The target is a secondary thiamine-phosphate synthase enzyme, with this sequence: MRTTISVTTTRREELVDITAPVREVISRSDLSFQLCSLFVRGATAAIMIQENWDPNIGIDVVSCLQRLVPRGDWLHDRVDGNGDAHIKAGIIGPSETIPLLRGGMMLGTWQNIFLCEFDGPRRNREIVITLL

The starting design is a 69-residue minibinder: SNKYFAFEYISLDNPKDAKKYAKEAIKAAKDDGFKLKSEKDDRWVYVSKKGTITITRTGKYVMVVFDEN

Backbone model:
Amino acid sequence: MRTTISVTTTRREELVDITAPVREVISRSDLSFQLCSLFVRGATAAIMIQENWDPNIGIDVVSCLQRLVPRGDWLHDRVDGNGDAHIKAGIIGPSETIPLLRGGMMLGTWQNIFLCEFDGPRRNREIVITLL
Amino acid sequence: SNKYFAFEYISLDNPKDAKKYAKEAIKAAKDDGFKLKSEKDDRWVYVSKKGTITITRTGKYVMVVFDEN
């Protein structure tokens, strides 16, 4: 089973908790699927499994990446002004795989799924969800 | 059969803005000829011969799902 969700981002850089929409897609599917694959279609966004209980974790991730990959330092900035966004997205990666059991994601208590936006705002960040 | 559905998700700055966004999504569904089937706990189900629109607000998030008939 394969479907696409559309996520709107509202800030240049943010982590959006997408656990709920992913769970909703899974709930519309066969209980026999064993894997959920997530893939963001874009070169300036990424998928990360991370804690959602302490909001400081997301702040720290963004702050750390801003220090490691400063805005304005890259050759690609001559084209689009977003060379840092491309590098950050590549470091995190565009995909995650989550094991499924009886229509439920086998996430730990503190694991949520995040869309990492590095070049927002965007009206239509497409995430491909494949259940296997 | 292979049914089409479209899935939209947005994070607003706060729950008040998310409620406002949900009201705008409801208005758009009504303007497109959908009629209310059910409403409970910030979940609205609108139906037409085209399909079903489900609008859900949770905290600062809004989810809009269209299921084609």
């Amino acid at each position: 089973m394969r479907t696409t969700i559309s996520v709107t981002t509202t800030r240049r850089e943010e982590l959006v908790d997408i656990t709920a929409p992913v769970r909703e897609v899974i709930s519309r599917s066969d209980l026999s699927f064993q894997l959920c694959s997530l893939f963001v279609r874009g070169a300036t966004a990424a998928i990360m499994i991370q804690e959602n209980w302490d909001p400081n974790i997301g702040i720290d991730v963004v702050s750390c990446l801003q220090r490691l990959v400063p805005r304005g330092d890259w050759l690609h900035d001559r084209v689009d002004g977003n060379g840092d966004a491309h590098i950050k997205a590549g470091i995190i990666g565009p995909s995650e795989t989550i094991p499924l059991l009886r229509g439920g994601m086998m996430l730990g208590t503190w694991q949520n799924i995040f869309l990492c936006e590095f070049d927002g705002p965007r009206r239509n960040r497409e995430i491909v969800i494949t259940l296997l | 059969s292979n049914k089409y559905f479209a899935f939209e998700y947005i994070s607003l700055d706060n729950p008040k803005d998310a409620k406002k966004y949900a009201k705008e999504a409801i208005k758009a569904a009504k303007d497109d000829g959908f009629k209310l089937k059910s409403e409970k706990d910030d979940r609205w189900v609108y139906v037409s011969k085209k399909g079903t629109i489900t609008i859900t607000r949770t905290g600062k998030y809004v989810m809009v799902v269209f299921d084609e008939n």

The site combines a target strand running through T3 to T8, a loop carrying T10 and R11, a second strand from E14 to D17, and a helix face made of A20, P21, E24, V25 and R28. In the starting design, the binder's first strand pairs with the target's backbone at S6 and T8, while side chains from its first and fifth strands reach toward target V16 and the helix. Every structure and binding outcome here comes from computation rather than experiment. Each round is compared with the running best, initially the starting design.

Q: Would F5Y leave the binder holding the target any differently from the running best?

A: No, predicted binding is essentially the same. Binder F5, on the first strand, rests against target M1 and T3, whereas tyrosine makes no lasting contact. Losing those contacts without penalty suggests that they contribute little. The running best keeps F5.

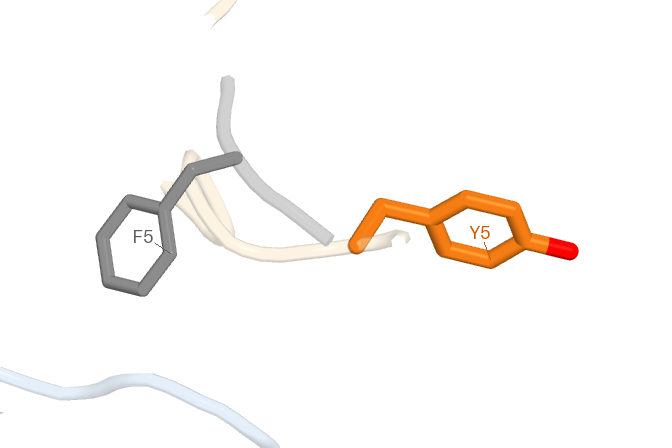
F5Y, with the old binder laid onto the new pose, shows the old side chain in gray and the new in orange; target residues, blue in close-ups, are too distant to appear here. Each close-up shows one of several predicted models, with close polar atoms joined by dashes; the discussion ignores those that don't recur across predictions.

Q: How does Y9Q look for binding?

A: Poor; predicted binding deteriorates. Binder Y9, on the first strand, forms backbone hydrogen bonds with target S6 and T8, nestles among V7, V16, I18 and P21, and hydrogen bonds to the backbone of D17. The variant has no reliably modelled pose. Glutamine can form hydrogen bonds, but probably cannot cover this nonpolar patch as a ring does. Y9 stays.

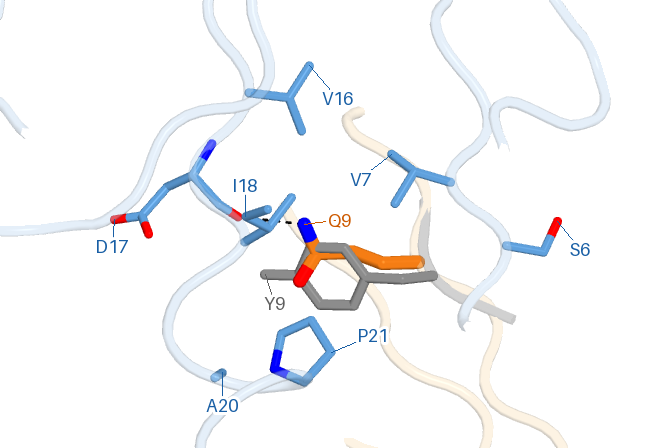
Y9Q is shown with target S6, V7, V16, D17, I18, A20 and P21.

Q: Is the Y61L variant likely to gain or lose affinity?

A: It is predicted to lose affinity. Binder Y61, on the fifth strand, lies against target V16, and with leucine the binder's placement becomes uncertain. Since leucine is also hydrophobic, the ring's shape or its hydroxyl may be what matters. The replacement is dropped.

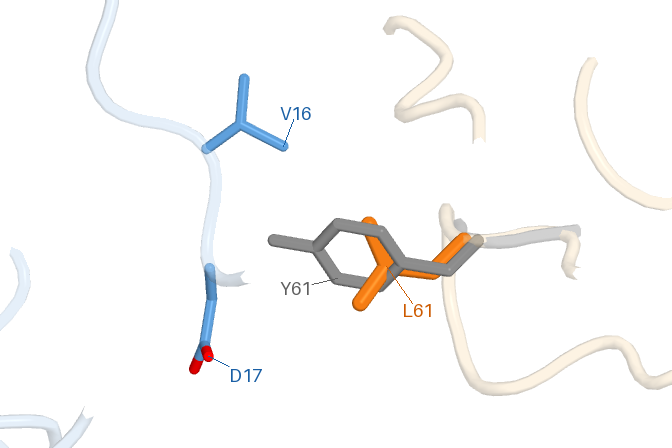
Y61L is shown beside target V16 and D17.

Q: For S11V, in which direction does binding move, if at all?

A: Downward: modelled binding weakens. Binder S11, near the end of the first strand, also touches target V16. Valine might seem a natural partner for it, but no dependable pose emerges. Its branched side chain may crowd the spot, or the serine hydroxyl may be missed. S11 is kept.

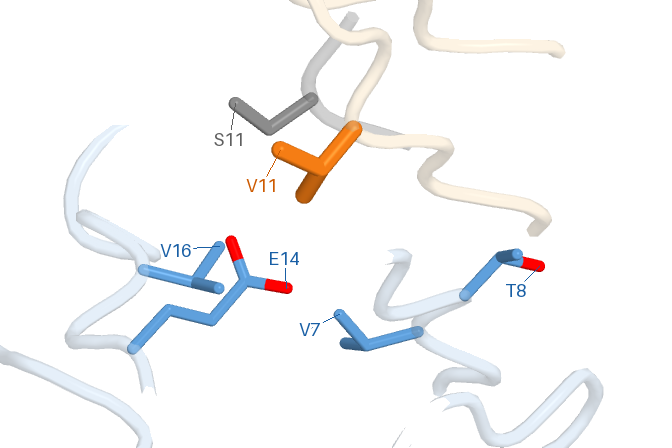
S11V is shown with target V7, T8, E14 and V16.

Q: Would M63R change how strongly the binder holds the target?

A: Yes, it is predicted to bind far more weakly. Binder M63, on the fifth strand, lies across P21 and E24 of the target helix. Arginine could in principle pair with that glutamate, yet the variant cannot be placed with confidence. A plausible cost is burying a charge against the nonpolar proline ring. M63 remains.

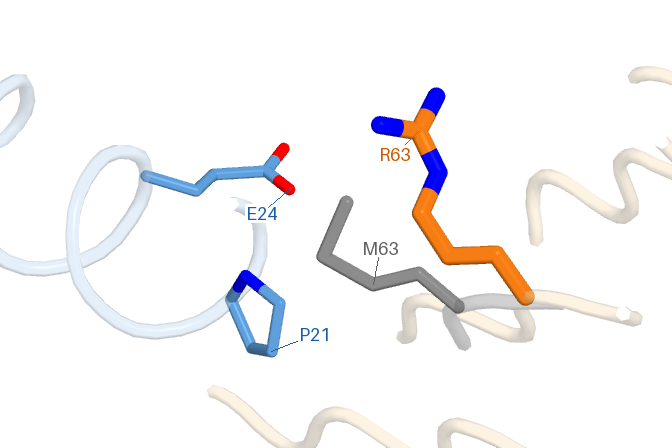
M63R is shown beside target P21 and E24.

Q: How does Y61K look for binding?

A: Very poor; predicted binding falls sharply. The binder gives up the ring that covers target V16, and its pose is unresolved. Leucine and lysine both fall short here, lysine by more, which suggests that adding charge beside a nonpolar residue compounds the loss of the ring. Y61 stays.

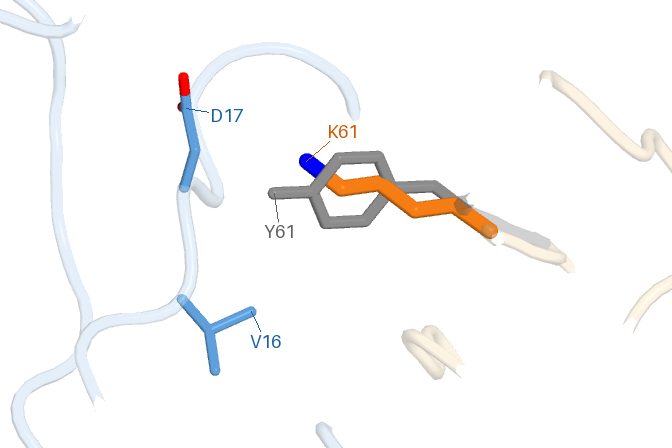
Y61K is shown with target V16 and D17.

Q: Is I10H likely to gain or lose affinity?

A: Likely neither; predicted affinity holds. Binder I10, on the first strand, leans on target T8. Histidine keeps that contact and adds a hydrogen bond to the same threonine. The bond brings no evident benefit, perhaps because water satisfies these groups about as well. The running best is unchanged.

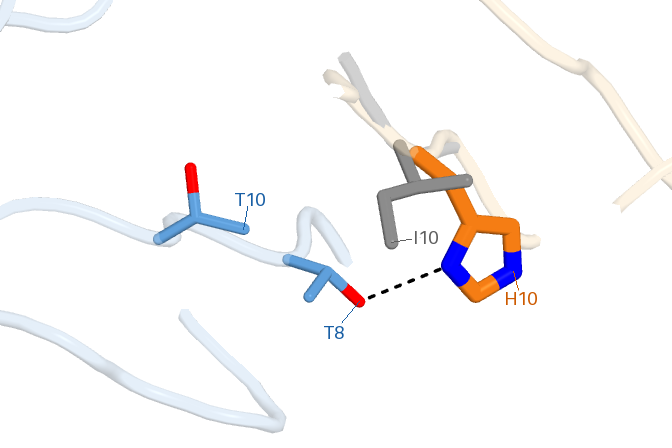
I10H is shown beside target T8 and T10.

Q: For Y9I, what is the direction of any change in binding?

A: Downward: computed binding deteriorates, and no trustworthy pose is found. Isoleucine is nonpolar and suits a strand, but it is shorter than tyrosine and has no hydroxyl to offer the backbone of target D17. Hydrophobicity alone appears insufficient for the patch around target V16, I18 and P21. Y9 is retained.

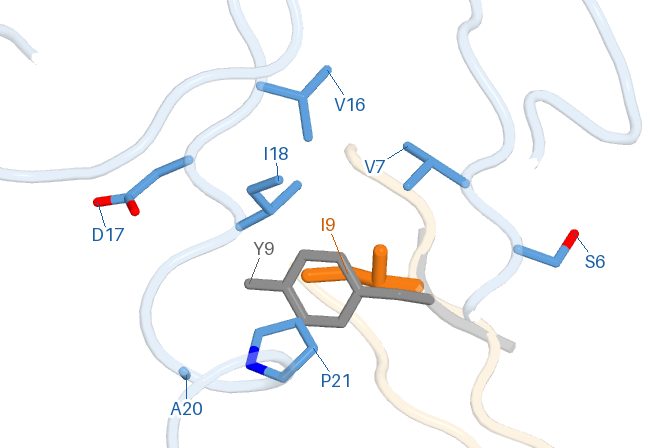
Y9I is shown among target residues including V7, V16, D17, I18 and P21.

Q: Would V65Y make any difference to binding?

A: Yes, the variant is expected to bind more weakly. Binder V65, on the fifth strand, only grazes target R28. Tyrosine offers more surface, but leaves the bound arrangement in doubt. A light contact need not mean spare room, and the ring may be too bulky. The replacement is set aside.

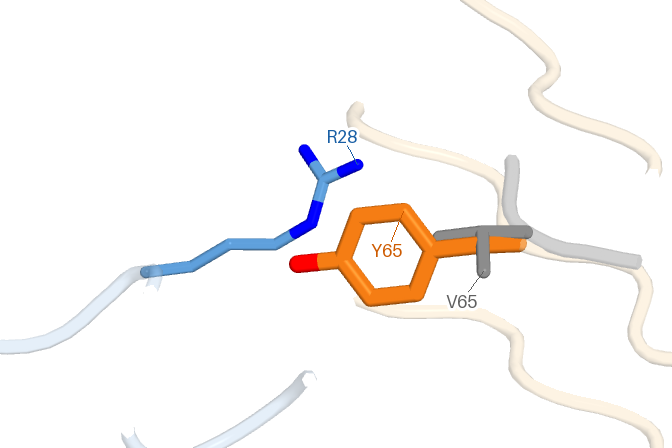
V65Y is shown beside target R28.

Q: How does V65R look for binding?

A: Poor; modelled binding declines, with no reliable pose. Arginine would bring a positive charge near target R28, so repulsion is possible. Because neutral tyrosine also does worse, the simpler inference is that this binder position prefers a compact side chain. V65 stays.

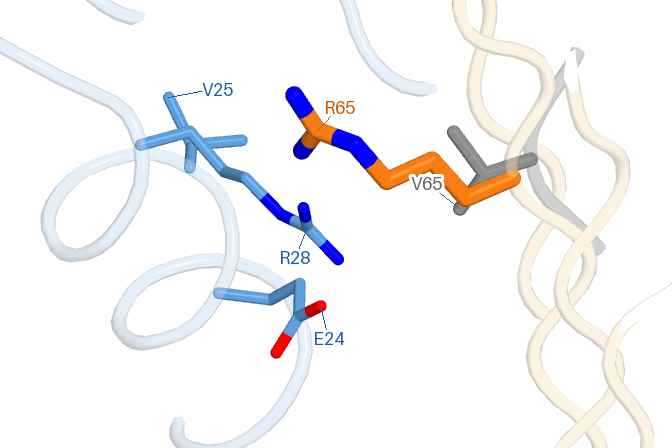
V65R is shown with target E24, V25 and R28.

Q: Is Y9K/M63V likely to gain or lose affinity?

A: It is predicted to lose a great deal. Lysine puts a charge where binder Y9 meets nonpolar target residues, and valine shortens the reach of binder position 63 toward target P21 and E24. The new contacts cannot be established, and neither replacement is tested alone, so the loss cannot be divided between them. Neither is kept.

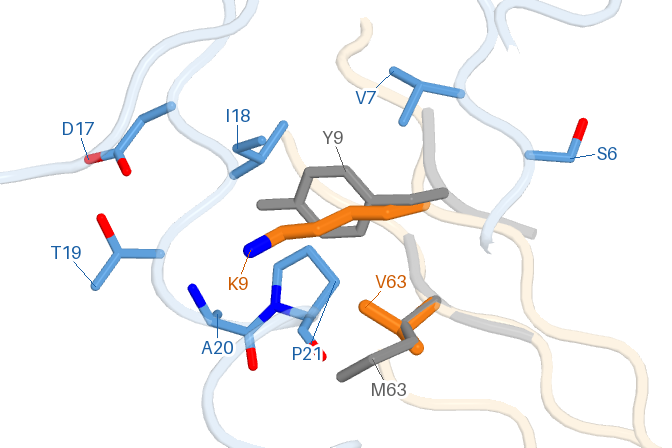
Y9K/M63V is laid onto the earlier design's pose, near target residues including V7, D17, I18 and P21.

Q: For Y9S, which way does binding go, if it changes?

A: Steeply downward in the prediction. Serine keeps a hydroxyl, but is probably too short to reach target D17 or fill the space beside V16, I18 and P21. Although the binder's backbone could still pair with the target strand in principle, no convincing pose results. Y9 remains.

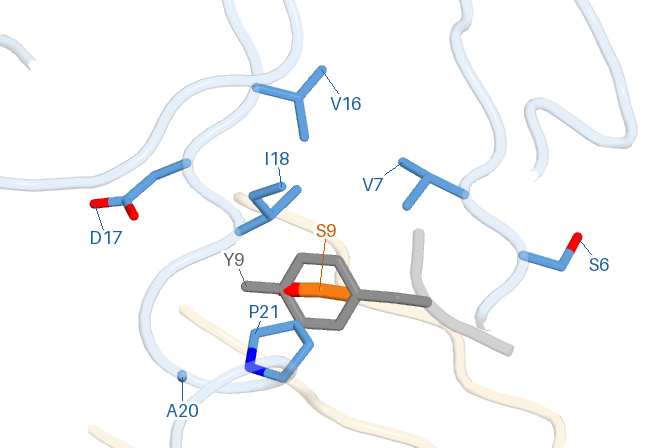
Y9S is shown with target S6, V7, V16, D17, I18, A20 and P21.

Q: Would Y9R bind any differently from the running best?

A: Yes, far more weakly, according to the prediction, and its placement is uncertain. Arginine has the length that serine lacks, but brings charge to the nonpolar target patch that tyrosine covers. Together, the variants at binder position 9 suggest a need for a large, uncharged ring, possibly with its hydroxyl. The starting design remains the running best.

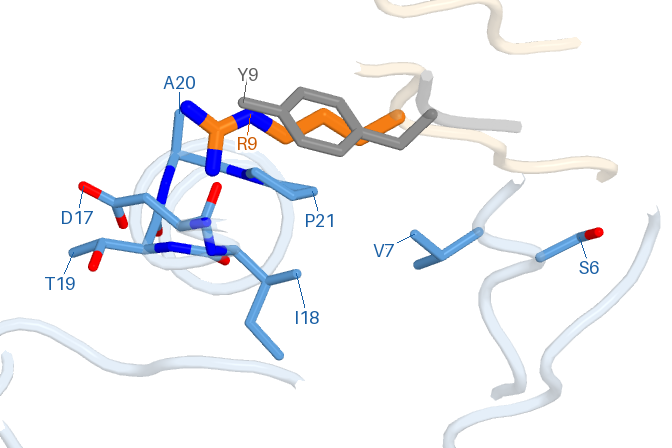
Y9R is laid onto the earlier design's pose, with target S6, V7 and D17 through P21.

Q: How does F7A/S11W look for binding?

A: Very poor; computed binding deteriorates greatly. Binder F7, on the first strand, pairs with the backbone of target S6 and sets its ring against I5, P21, E24 and V25. Alanine removes that ring, while tryptophan adds considerable bulk at binder position 11, beside target V16. With no dependable pose, the cause could be a cavity, crowding or both. Both replacements are dropped.

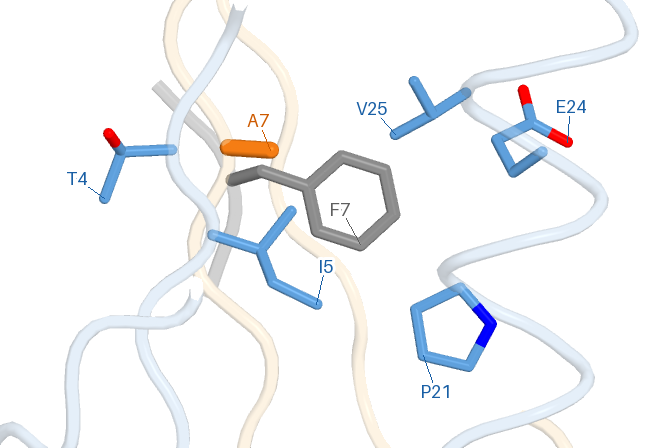
F7A is shown with target T4, I5, P21, E24 and V25.

Q: Is F5L/D13Q likely to gain or lose affinity?

A: It is predicted to gain affinity. Where binder F5 rests on target M1 and T3, leucine just brushes T3 and R28. In the loop after the binder's first strand, D13 forms a salt bridge with target R11. Glutamine instead lies against that arginine and hydrogen bonds to it, as well as to the side chain and backbone of target T10. Binder S11 also gains a hydrogen bond to target E14.

An amide can both donate and accept hydrogen bonds, which may suit this polar target loop, but the replacements come together and neither can take the credit alone. F5L/D13Q becomes the running best.

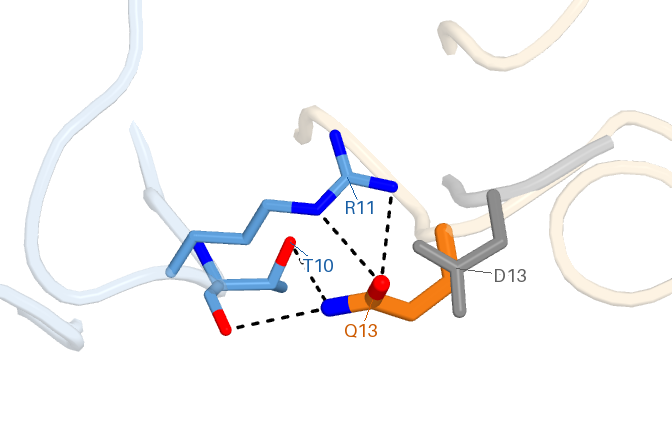
D13Q is shown beside target T10 and R11.

Q: For I10A, what is the direction of any change in binding?

A: Upward: predicted binding improves. Binder I10 sits against target T8, which alanine scarcely reaches. Binder Q13 also loses hydrogen bonds to target T10 and R11, and a salt bridge between binder R43 and target E24 disappears. These contact changes do not explain the gain. I10A joins F5L/D13Q in the running best.

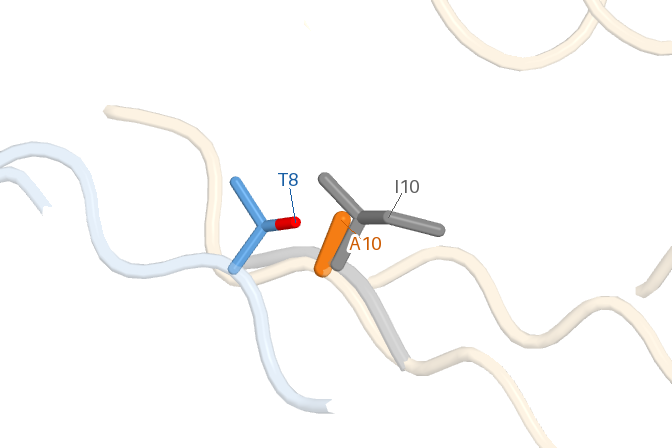
I10A is shown beside target T8.

Q: Would F7I leave the binder holding the target any differently?

A: Yes, it is predicted to bind far more strongly. Isoleucine preserves the backbone pairing with target S6 and the contacts with I5 and E24, but gives up V25. Meanwhile, binder M63 gains contact with target A20. A compact, strand-favoring side chain may let the binder's sheet settle better against the helix while retaining nonpolar bulk that alanine lacks. F7I is carried forward.

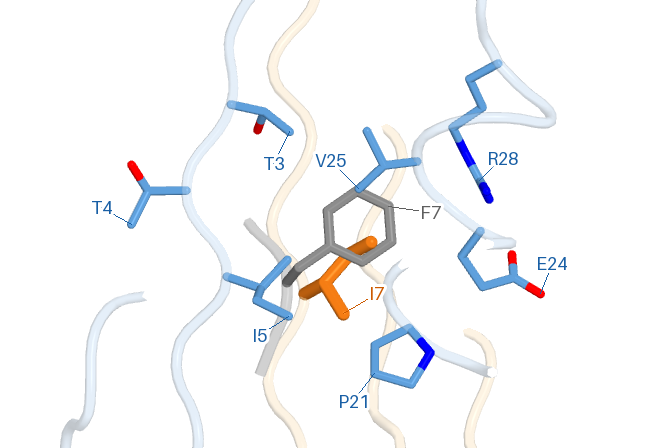
F7I is shown with target T3, T4, I5, P21, E24, V25 and R28.

The best design overall is F5L/F7I/I10A/D13Q, which has a confidently modelled interface and far better predicted binding than the start: SNKYLAIEYASLQNPKDAKKYAKEAIKAAKDDGFKLKSEKDDRWVYVSKKGTITITRTGKYVMVVFDEN

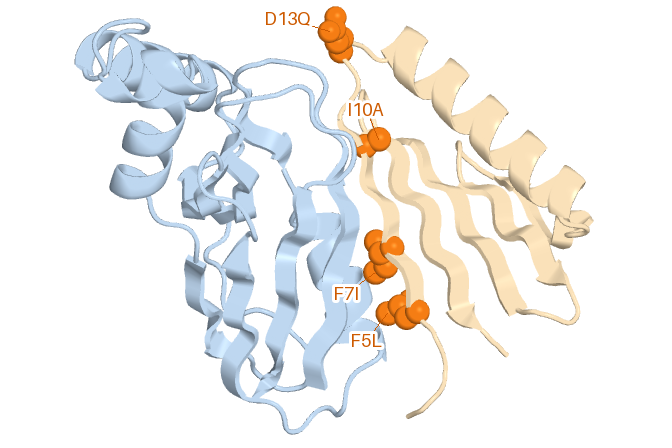
The final complex shows the target in pale blue and the binder in pale orange, with side chains that differ from the start as orange spheres.

Against this target, the predictions favor a binder strand that pairs with the backbone at target S6 and T8, through binder positions 7, 9 and 11. Tyrosine is preferred at 9, where it covers target V16, I18 and P21 and hydrogen bonds to the backbone of D17. Position 7 does best with isoleucine, against target I5 and E24. Position 11 suits a small, polar serine that can hydrogen bond to target E14.

On the binder's fifth strand, the predictions favor tyrosine at 61 over target V16 and D17, flexible nonpolar methionine at 63 against target A20, P21 and E24, and compact valine at 65. Polar contacts line the edges of the best design: binder Q13 meets target T10 and R11, while binder K60 and D67, neither of them varied, form salt bridges with target E14 and R28 respectively. Binder position 10 does best with alanine, and leucine at 5 is supported only together with glutamine at 13.

The predictions argue against positive charge at binder positions 9, 61, 63 and 65, against giving up the tyrosine at 9 or 61, and against added bulk at 11 or 65.